The starting design was a 93-residue minibinder that lay along the helices of small ribosomal subunit protein bS20, from Clostridia.

Target: MPNIKSAIKRVEVIERNNKQNRSTKSEINTFIKKFKAAVEAKNASEAEELYKKVSGLLDSAARENVIHANSAARKKAHFSKMLDDMKKSA

Starting binder: GYRAVLTVRPDEVRFDVVDTDENGERSQVAAVVDLRRGTVTLRDANGRILKTERVSPAAVRMIRDAIEFGFSPHEILSLVLPPIMRVIRAYQQ

This is the structural model for those sequences.
């Protein structure tokens, strides 16, 4: 029989500790998808509004320690560049 | 103590956990989420498949999006844990 019981219990503890922030990350993911869709559609007005929403969600998540502040900053810079690049090609 | 490592690739997320049990012996399991096939597979220390479950298309898309959006392994872990827990529960039945 494989010896996995203790390792499985560790996964269960890790899950318990990780699930409380899952909905916040899911919401960020949802709005990033909407932002990308607006950028692909060249809808500058909608893309700008969605960027502001995504940026606010990332900042709030960083304040609440759901994501690391450095991670929030990198994502904001990435999406800001995406928005800027779309506006130049329009 | 224990060690837990998440390895993220474009089409695969692998979670390895190694622990020391109550007898001081090594306990080890891996869960591999295959994003192309939409499966999650639980494996022992020797790589033997213990159980495989389906991962919904919605869960696969969420994980793929997080990888594409530059989420760190730590951030991706919380999104892959639900299918991992499902294959663990299926194995325990």
């Amino acid at each position: 029989m494989p010896n996995i019981k203790s390792a499985i219990k560790r996964v269960e503890v890790i899950e318990r500790n990780n699930k409380q922030n899952r909905s916040t990350k899911s919401e960020i993911n949802t709005f990033i998808k909407k932002f990308k869709a607006a950028v692909e559609a060249k809808n500058a007005s909608e893309a700008e509004e969605l960027y502001k929403k995504v940026s606010g969600l990332l900042d709030s998540a960083a304040r609440e320690n759901v994501i690391h502040a450095n991670s929030a900053a990198r994502k904001k810079a990435h999406f800001s560049k995406m928005l800027d690049d779309m506006k130049k090609s329009a | 103590g224990y060690r837990a490592v998440l390895t993220v690739r474009p089409d695969e997320v692998r979670f390895d956990v190694v622990d020391t049990d109550e007898n001081g012996e090594r306990s080890q399991v891996a869960a591999v989420v295959d994003l192309r096939r939409g499966t999650v597979t639980l494996r022992d220390a020797n790589g033997r498949i213990l159980k495989t479950e389906r991962v919904s298309p919605a869960a696969v898309r969420m994980i793929r999006d997080a990888i594409e959006f530059g989420f760190s392994p730590h951030e991706i872990l919380s999104l892959v844990l639900p299918p991992i827990m499902r294959v663990i529960r299926a194995y325990q039945q």

The binder's sheet covered the target's N-terminal stretch, with Phe15 and Val17 against target Val11. Its second helix followed the target from Ile4 to Lys25 and also touched Lys75, while its first helix reached target Asn29, Lys33 and Lys36. All structures and binding effects here were computed, not observed. Each step edited the template, the best binder so far.

We began with A31F, at a strand alanine that had no steady target contact. Should this edit be made, the prediction ran, recognition of the target would continue essentially unaltered. The new ring packed on target Val11, but binder Phe15 and Leu50 lost packing, perhaps cancelling the benefit. The template stayed.

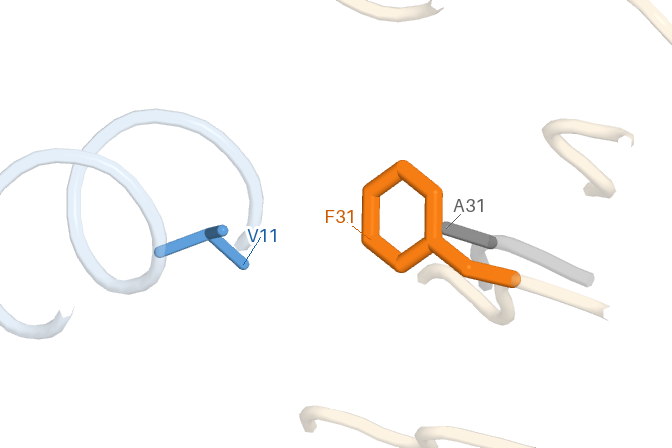
A31F beside target Val11, with the old side chain gray, the new one orange and target residues blue. These views use one predicted model apiece and draw its polar contacts as dashes; some don't hold up in repeat predictions, and the text doesn't count them.

Next came D19Y+T20N+F71Y. Asp19 had hydrogen-bonded to target Ser6 and paired with Arg10, Thr20 had no steady contact, and Phe71 had packed on target Ile32 and Lys75. The substitutions sharply reduced predicted affinity and were dropped. The variant could not be placed reliably on the target. Losing the aspartate's salt bridge was a plausible cause, though not an isolated one.

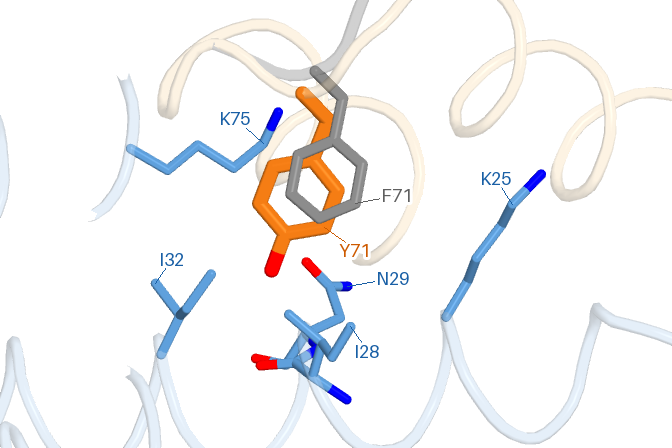
F71Y, with the variant laid onto the earlier pose, near target Asn29, Ile32 and Lys75.

The third step was F69D+S72P+Q92R. Phe69 had rested on target Asn29, Ile32, Lys33 and Lys36, Ser72 had no steady contact, and Gln92 had grazed target Ile8 and Glu12. With these edits, the model suggested, the binder might well bind more avidly, and this became the template.

Asp69 paired with target Lys36, hydrogen-bonded to His78 and packed on His78 and Phe79. Pro72 brushed target Ser71 and Lys75, and Arg92 paired with Glu12. Binder Asp65 and Glu68 lost their salt bridges, so the new charge pairs may have been better placed, although no single edit could take the credit.

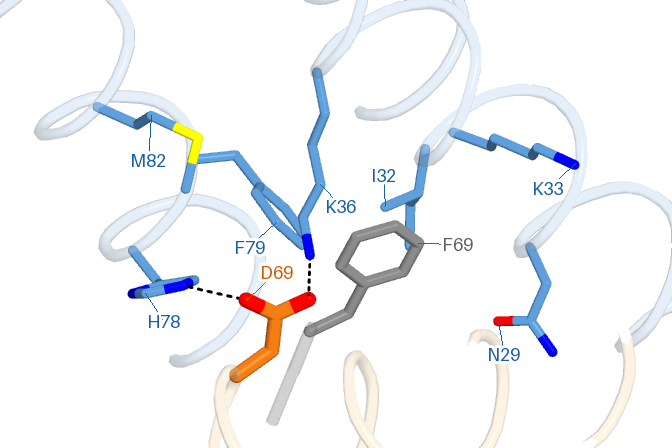
F69D among target Lys33, Lys36, His78 and Phe79.

I84M changed a second-helix residue that had only skimmed target Val11. The computed binding call was a loss, and we kept isoleucine. Methionine made no steady contact, and binder Phe15 came off Val11. The branched isoleucine may have supported its neighbors' packing.

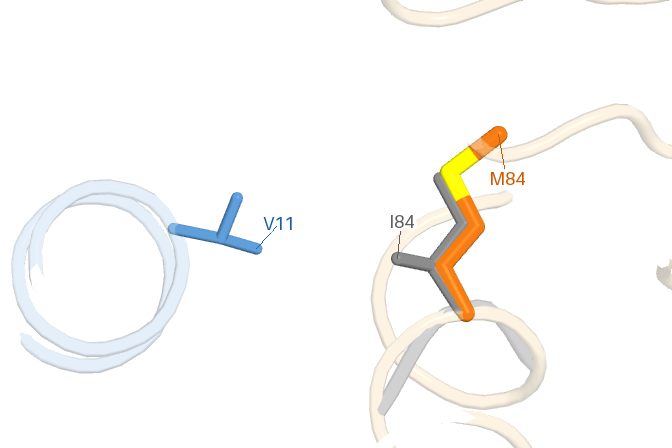
I84M near target Val11.

F71E replaced the loop ring that lay on target Lys75. With it installed, the binder was expected to prove inferior, so the template stood. Glutamate hardly reached the lysine, and binder Glu75 lost its bonds to target Ser71 and Lys75. A nearby opposite charge apparently could not replace packing along the lysine's hydrocarbon stem.

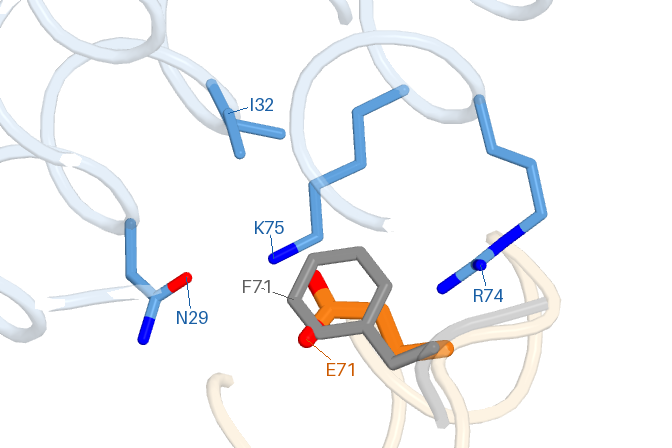
F71E near target Ile32, Arg74 and Lys75.

S78E altered a second-helix serine that hydrogen-bonded to target Asn18 and Lys25. Were this edit made, recognition was predicted to deteriorate, and it was set aside. Glutamate packed on both residues and formed a salt bridge with Lys25, but binder Pro82 left target Arg22. The longer side chain may have crowded a close approach.

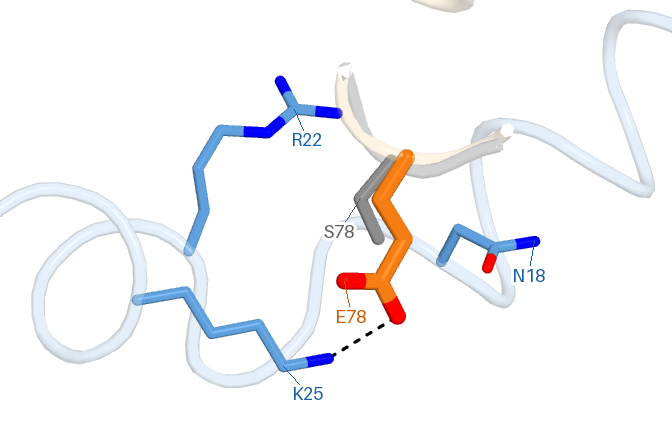
S78E with target Asn18, Arg22 and Lys25.

Then came Y2P+F15M+F71Y, where Tyr2 had leaned on target Arg10, Phe15 on Val11 and Ile14, and Phe71 on Lys75. The substitutions were about neutral for modelled affinity and were not kept. Proline and methionine preserved their predecessors' contacts, while Tyr71 held none steadily and binder Asp69 lost its polar bonds. Position 15 seemed able to accept another large hydrophobic residue.

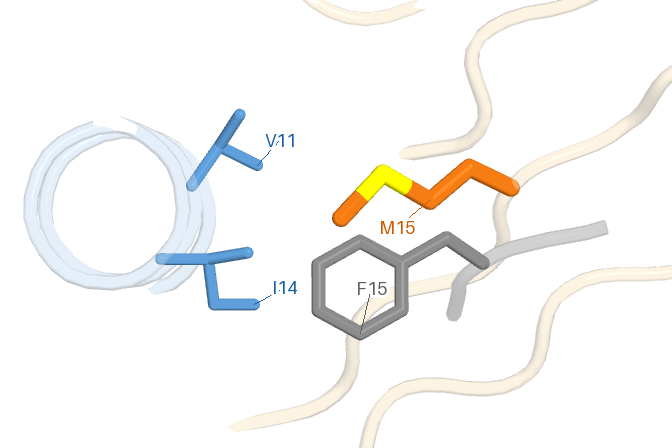
F15M against target Val11 and Ile14.

P72Q changed the loop proline that brushed target Ser71 and Lys75. With glutamine, by the model's account, the binder might well bind less avidly, so proline stayed. Glutamine added only a glancing touch on target Arg74, and binder Ser78 lost its hydrogen bonds. Proline's rigidity may have helped position the following helix.

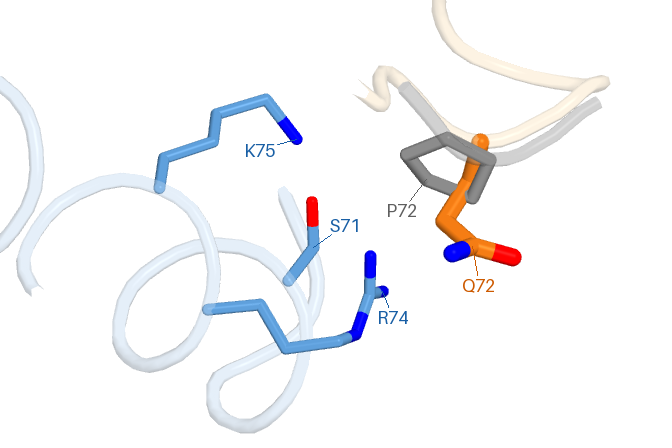
P72Q near target Ser71, Arg74 and Lys75.

M62D took a first-helix methionine that by now only grazed target Asn29. The predicted binding call was a gain, and the edit joined the template. Aspartate formed a salt bridge with target Lys33, a charge pair that presumably outweighed binder Ile88 slipping off target Ile8.

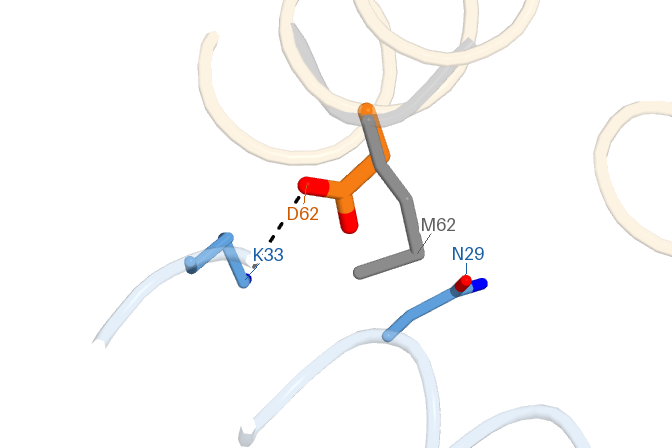
M62D beside target Asn29 and Lys33.

In Y2Q+F15L+L81S, Tyr2 had packed on target Arg10 and Ile14, Phe15 on Val11 and Ile14, and Leu81 on Glu15 and Asn18. With these installed, the binder was expected to prove far inferior, and we left them behind. Gln2 kept only Arg10, Leu15 kept only Val11, and Ser81 hydrogen-bonded to Glu15. Binder Asp19 also lost its salt bridge. Shrinking several side chains together probably thinned the nonpolar cover of this helix.

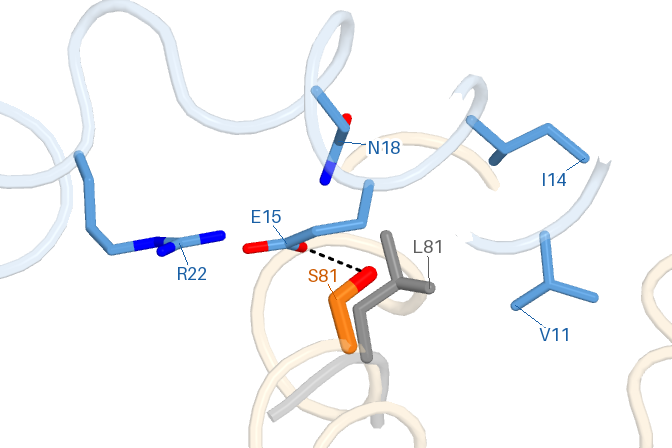
L81S facing target Ile14, Glu15 and Asn18.

H74D changed a second-helix histidine in faint contact with target Asn18 and Lys25. Should it be made, the calculation said, recognition would improve, and it entered the template. Aspartate touched the same residues just as faintly, so contacts did not explain the result. Longer-range attraction to the basic target was one possibility.

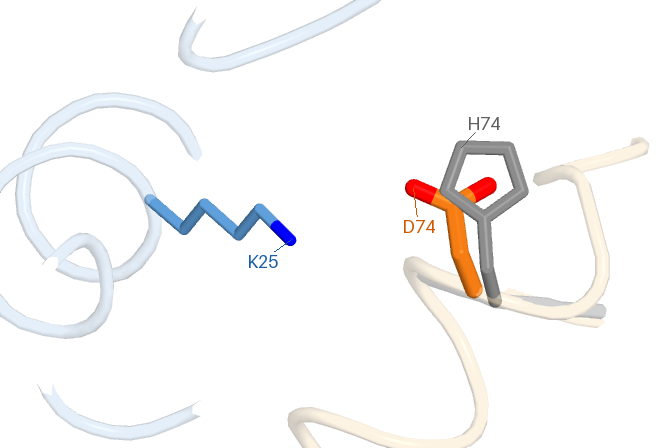
H74D near target Lys25.

P82H replaced the second-helix proline that packed on target Arg22. The substitution reduced predicted affinity and was discarded. Histidine found no steady partner, suggesting that the compact proline ring fitted the arginine better.

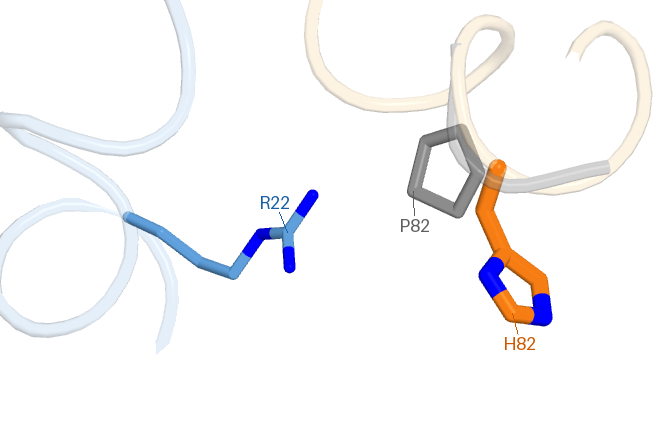
P82H near target Arg22.

Y2G removed the strand tyrosine's ring from target Arg10. With glycine, the model indicated, the binder might well bind much as before, and the template was unchanged. Glycine scarcely touched the arginine, but binder Asp19 now packed on it, which may have made the ring dispensable.

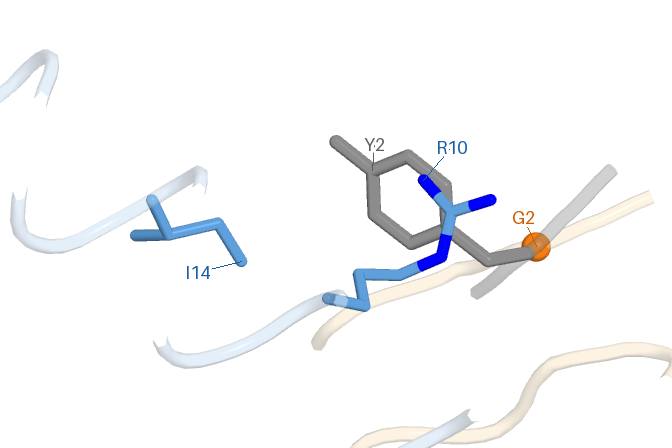
Y2G near target Arg10 and Ile14.

S78D returned to the serine bonded to target Asn18 and Lys25. The computed binding call was no real change, so serine remained. Aspartate traded those hydrogen bonds for a salt bridge with target Arg22. Set beside the earlier glutamate, this suggested that the site tolerated an acid if it was short.

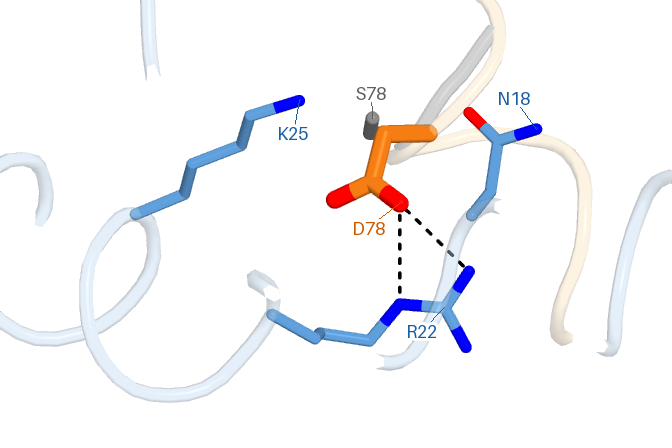
S78D with target Asn18, Arg22 and Lys25.

Next was D44E+A45V+D69T. In a binder loop, Asp44 had packed on target Pro2 and Ala45 had grazed it, while Asp69 engaged target Lys36, His78 and Phe79. With these edits installed, the binder was predicted to prove much inferior, and none was retained. Glu44 kept Pro2, and Val45 had no steady contact. Thr69 preserved the packing but offered Lys36 only a hydrogen bond and lost the one to His78. The missing charge was a likely contributor, though the loop edits might have shared the blame.

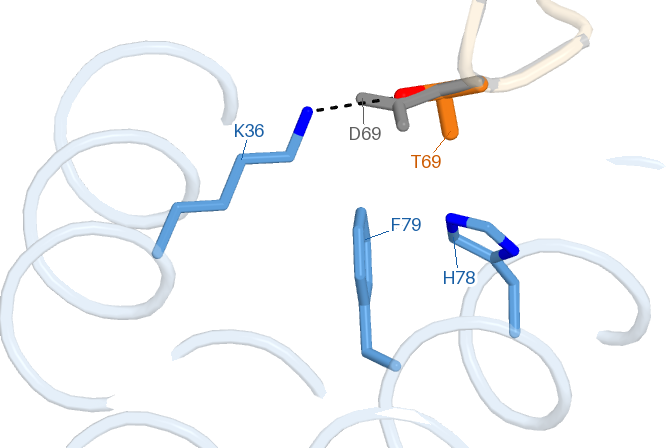
D69T with target Lys36, His78 and Phe79.

Y2W+L50F+F71V changed residues that lay on target Arg10, Ile4 and Lys75, respectively. Were these edits made, recognition was expected to deteriorate severely, so the template held. Trp2 added target Ile14 and Phe50 added Met1, but Val71 hardly reached Lys75, and binder Asp21 lost its hydrogen bond to target Asn3. Shortening position 71 may have hurt, though the effects could not be separated.

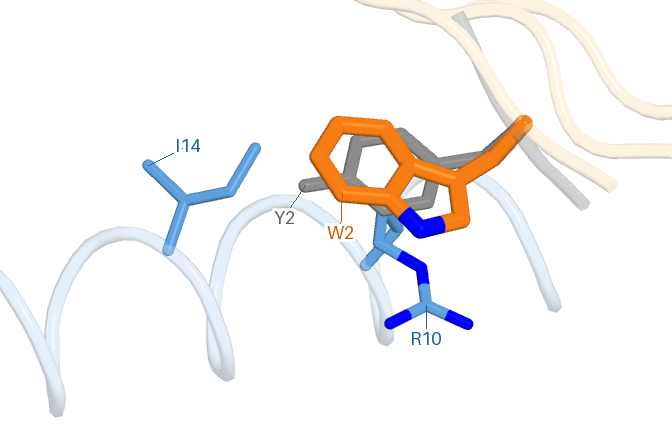
Y2W against target Arg10 and Ile14.

In Q28V+V29I+D69E, strand residue Gln28 had shared a backbone hydrogen bond with target Asn3, Val29 had packed on Ala7 and Ile8, and Asp69 had engaged Lys36, His78 and Phe79. The substitutions lowered modelled affinity and were not adopted. Val28 packed on target Pro2, Asn3 and Ala7 without that backbone bond, and Ile29 added Ile4. Glu69 kept its salt bridge and packing but lost the His78 bond. The extra bulk may have displaced the sheet, since binder Phe15, Val17 and Asp19 all lost contacts.

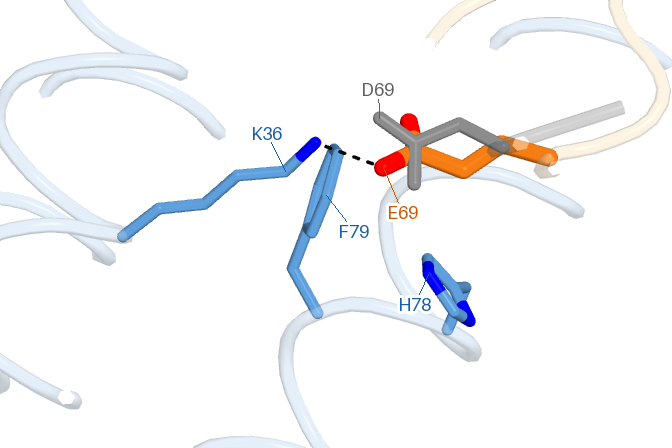
D69E with target Lys36, His78 and Phe79.

L50E changed a strand leucine that packed on target Ile4. With glutamate, the prediction went, the binder might well bind about as before, and leucine stayed. Glutamate still lay against Ile4, presumably using its hydrocarbon stem.

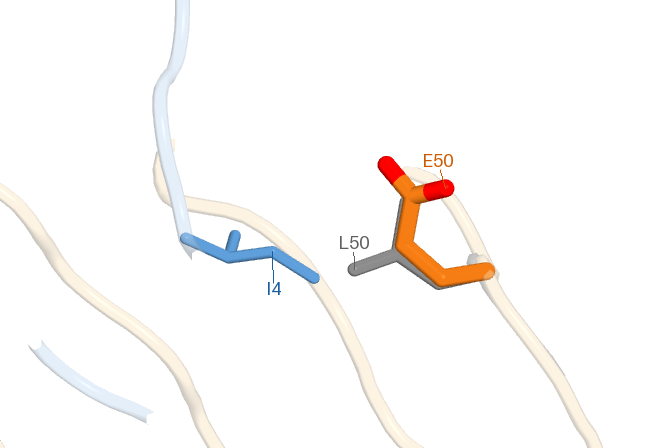
L50E beside target Ile4.

The best design overall carried F69D+S72P+Q92R, M62D and H74D. It was predicted to bind far better than the start, with a confidently modelled interface.

Final binder: GYRAVLTVRPDEVRFDVVDTDENGERSQVAAVVDLRRGTVTLRDANGRILKTERVSPAAVRDIRDAIEDGFPPDEILSLVLPPIMRVIRAYRQ

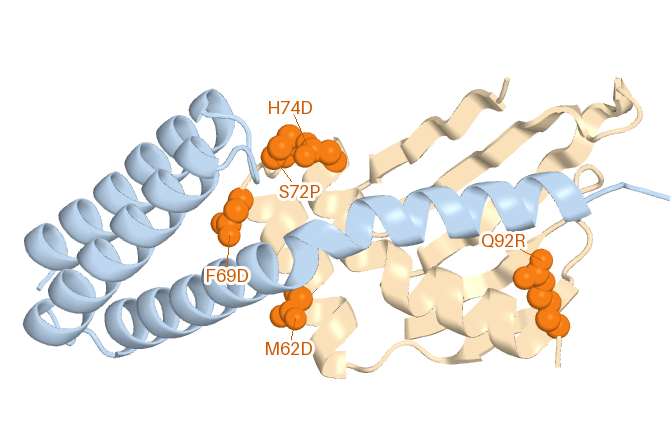
The whole final complex, target pale blue and binder pale orange, with side chains that differ from the start as orange spheres.

What the predictions favored was a nonpolar strip with well-placed charges around it. Binder Phe15, Val17, Val29, Ile88 and Tyr91 covered the hydrophobic face running from target Ile4 to Ile14, with Ile84 in apparent support and Leu81 on target Asn18. Acids at binder positions 19, 62, 69 and 75 met target Arg10, Lys33, Lys36 and Lys75, and binder Arg92 met target Glu12. Aspartate was also favored at 74, as were phenylalanine at 71, proline at 72 and 82, and a short polar residue at 78. Positions 2, 31 and 50 looked more forgiving.

The predictions argued against glutamate at 71 or 78, and against thinning the nonpolar strip. They also cautioned against replacing Asp19 or Asp69, though only from combined edits. Extra bulk or a new salt bridge was no sure gain when it cost the neighboring residues their contacts.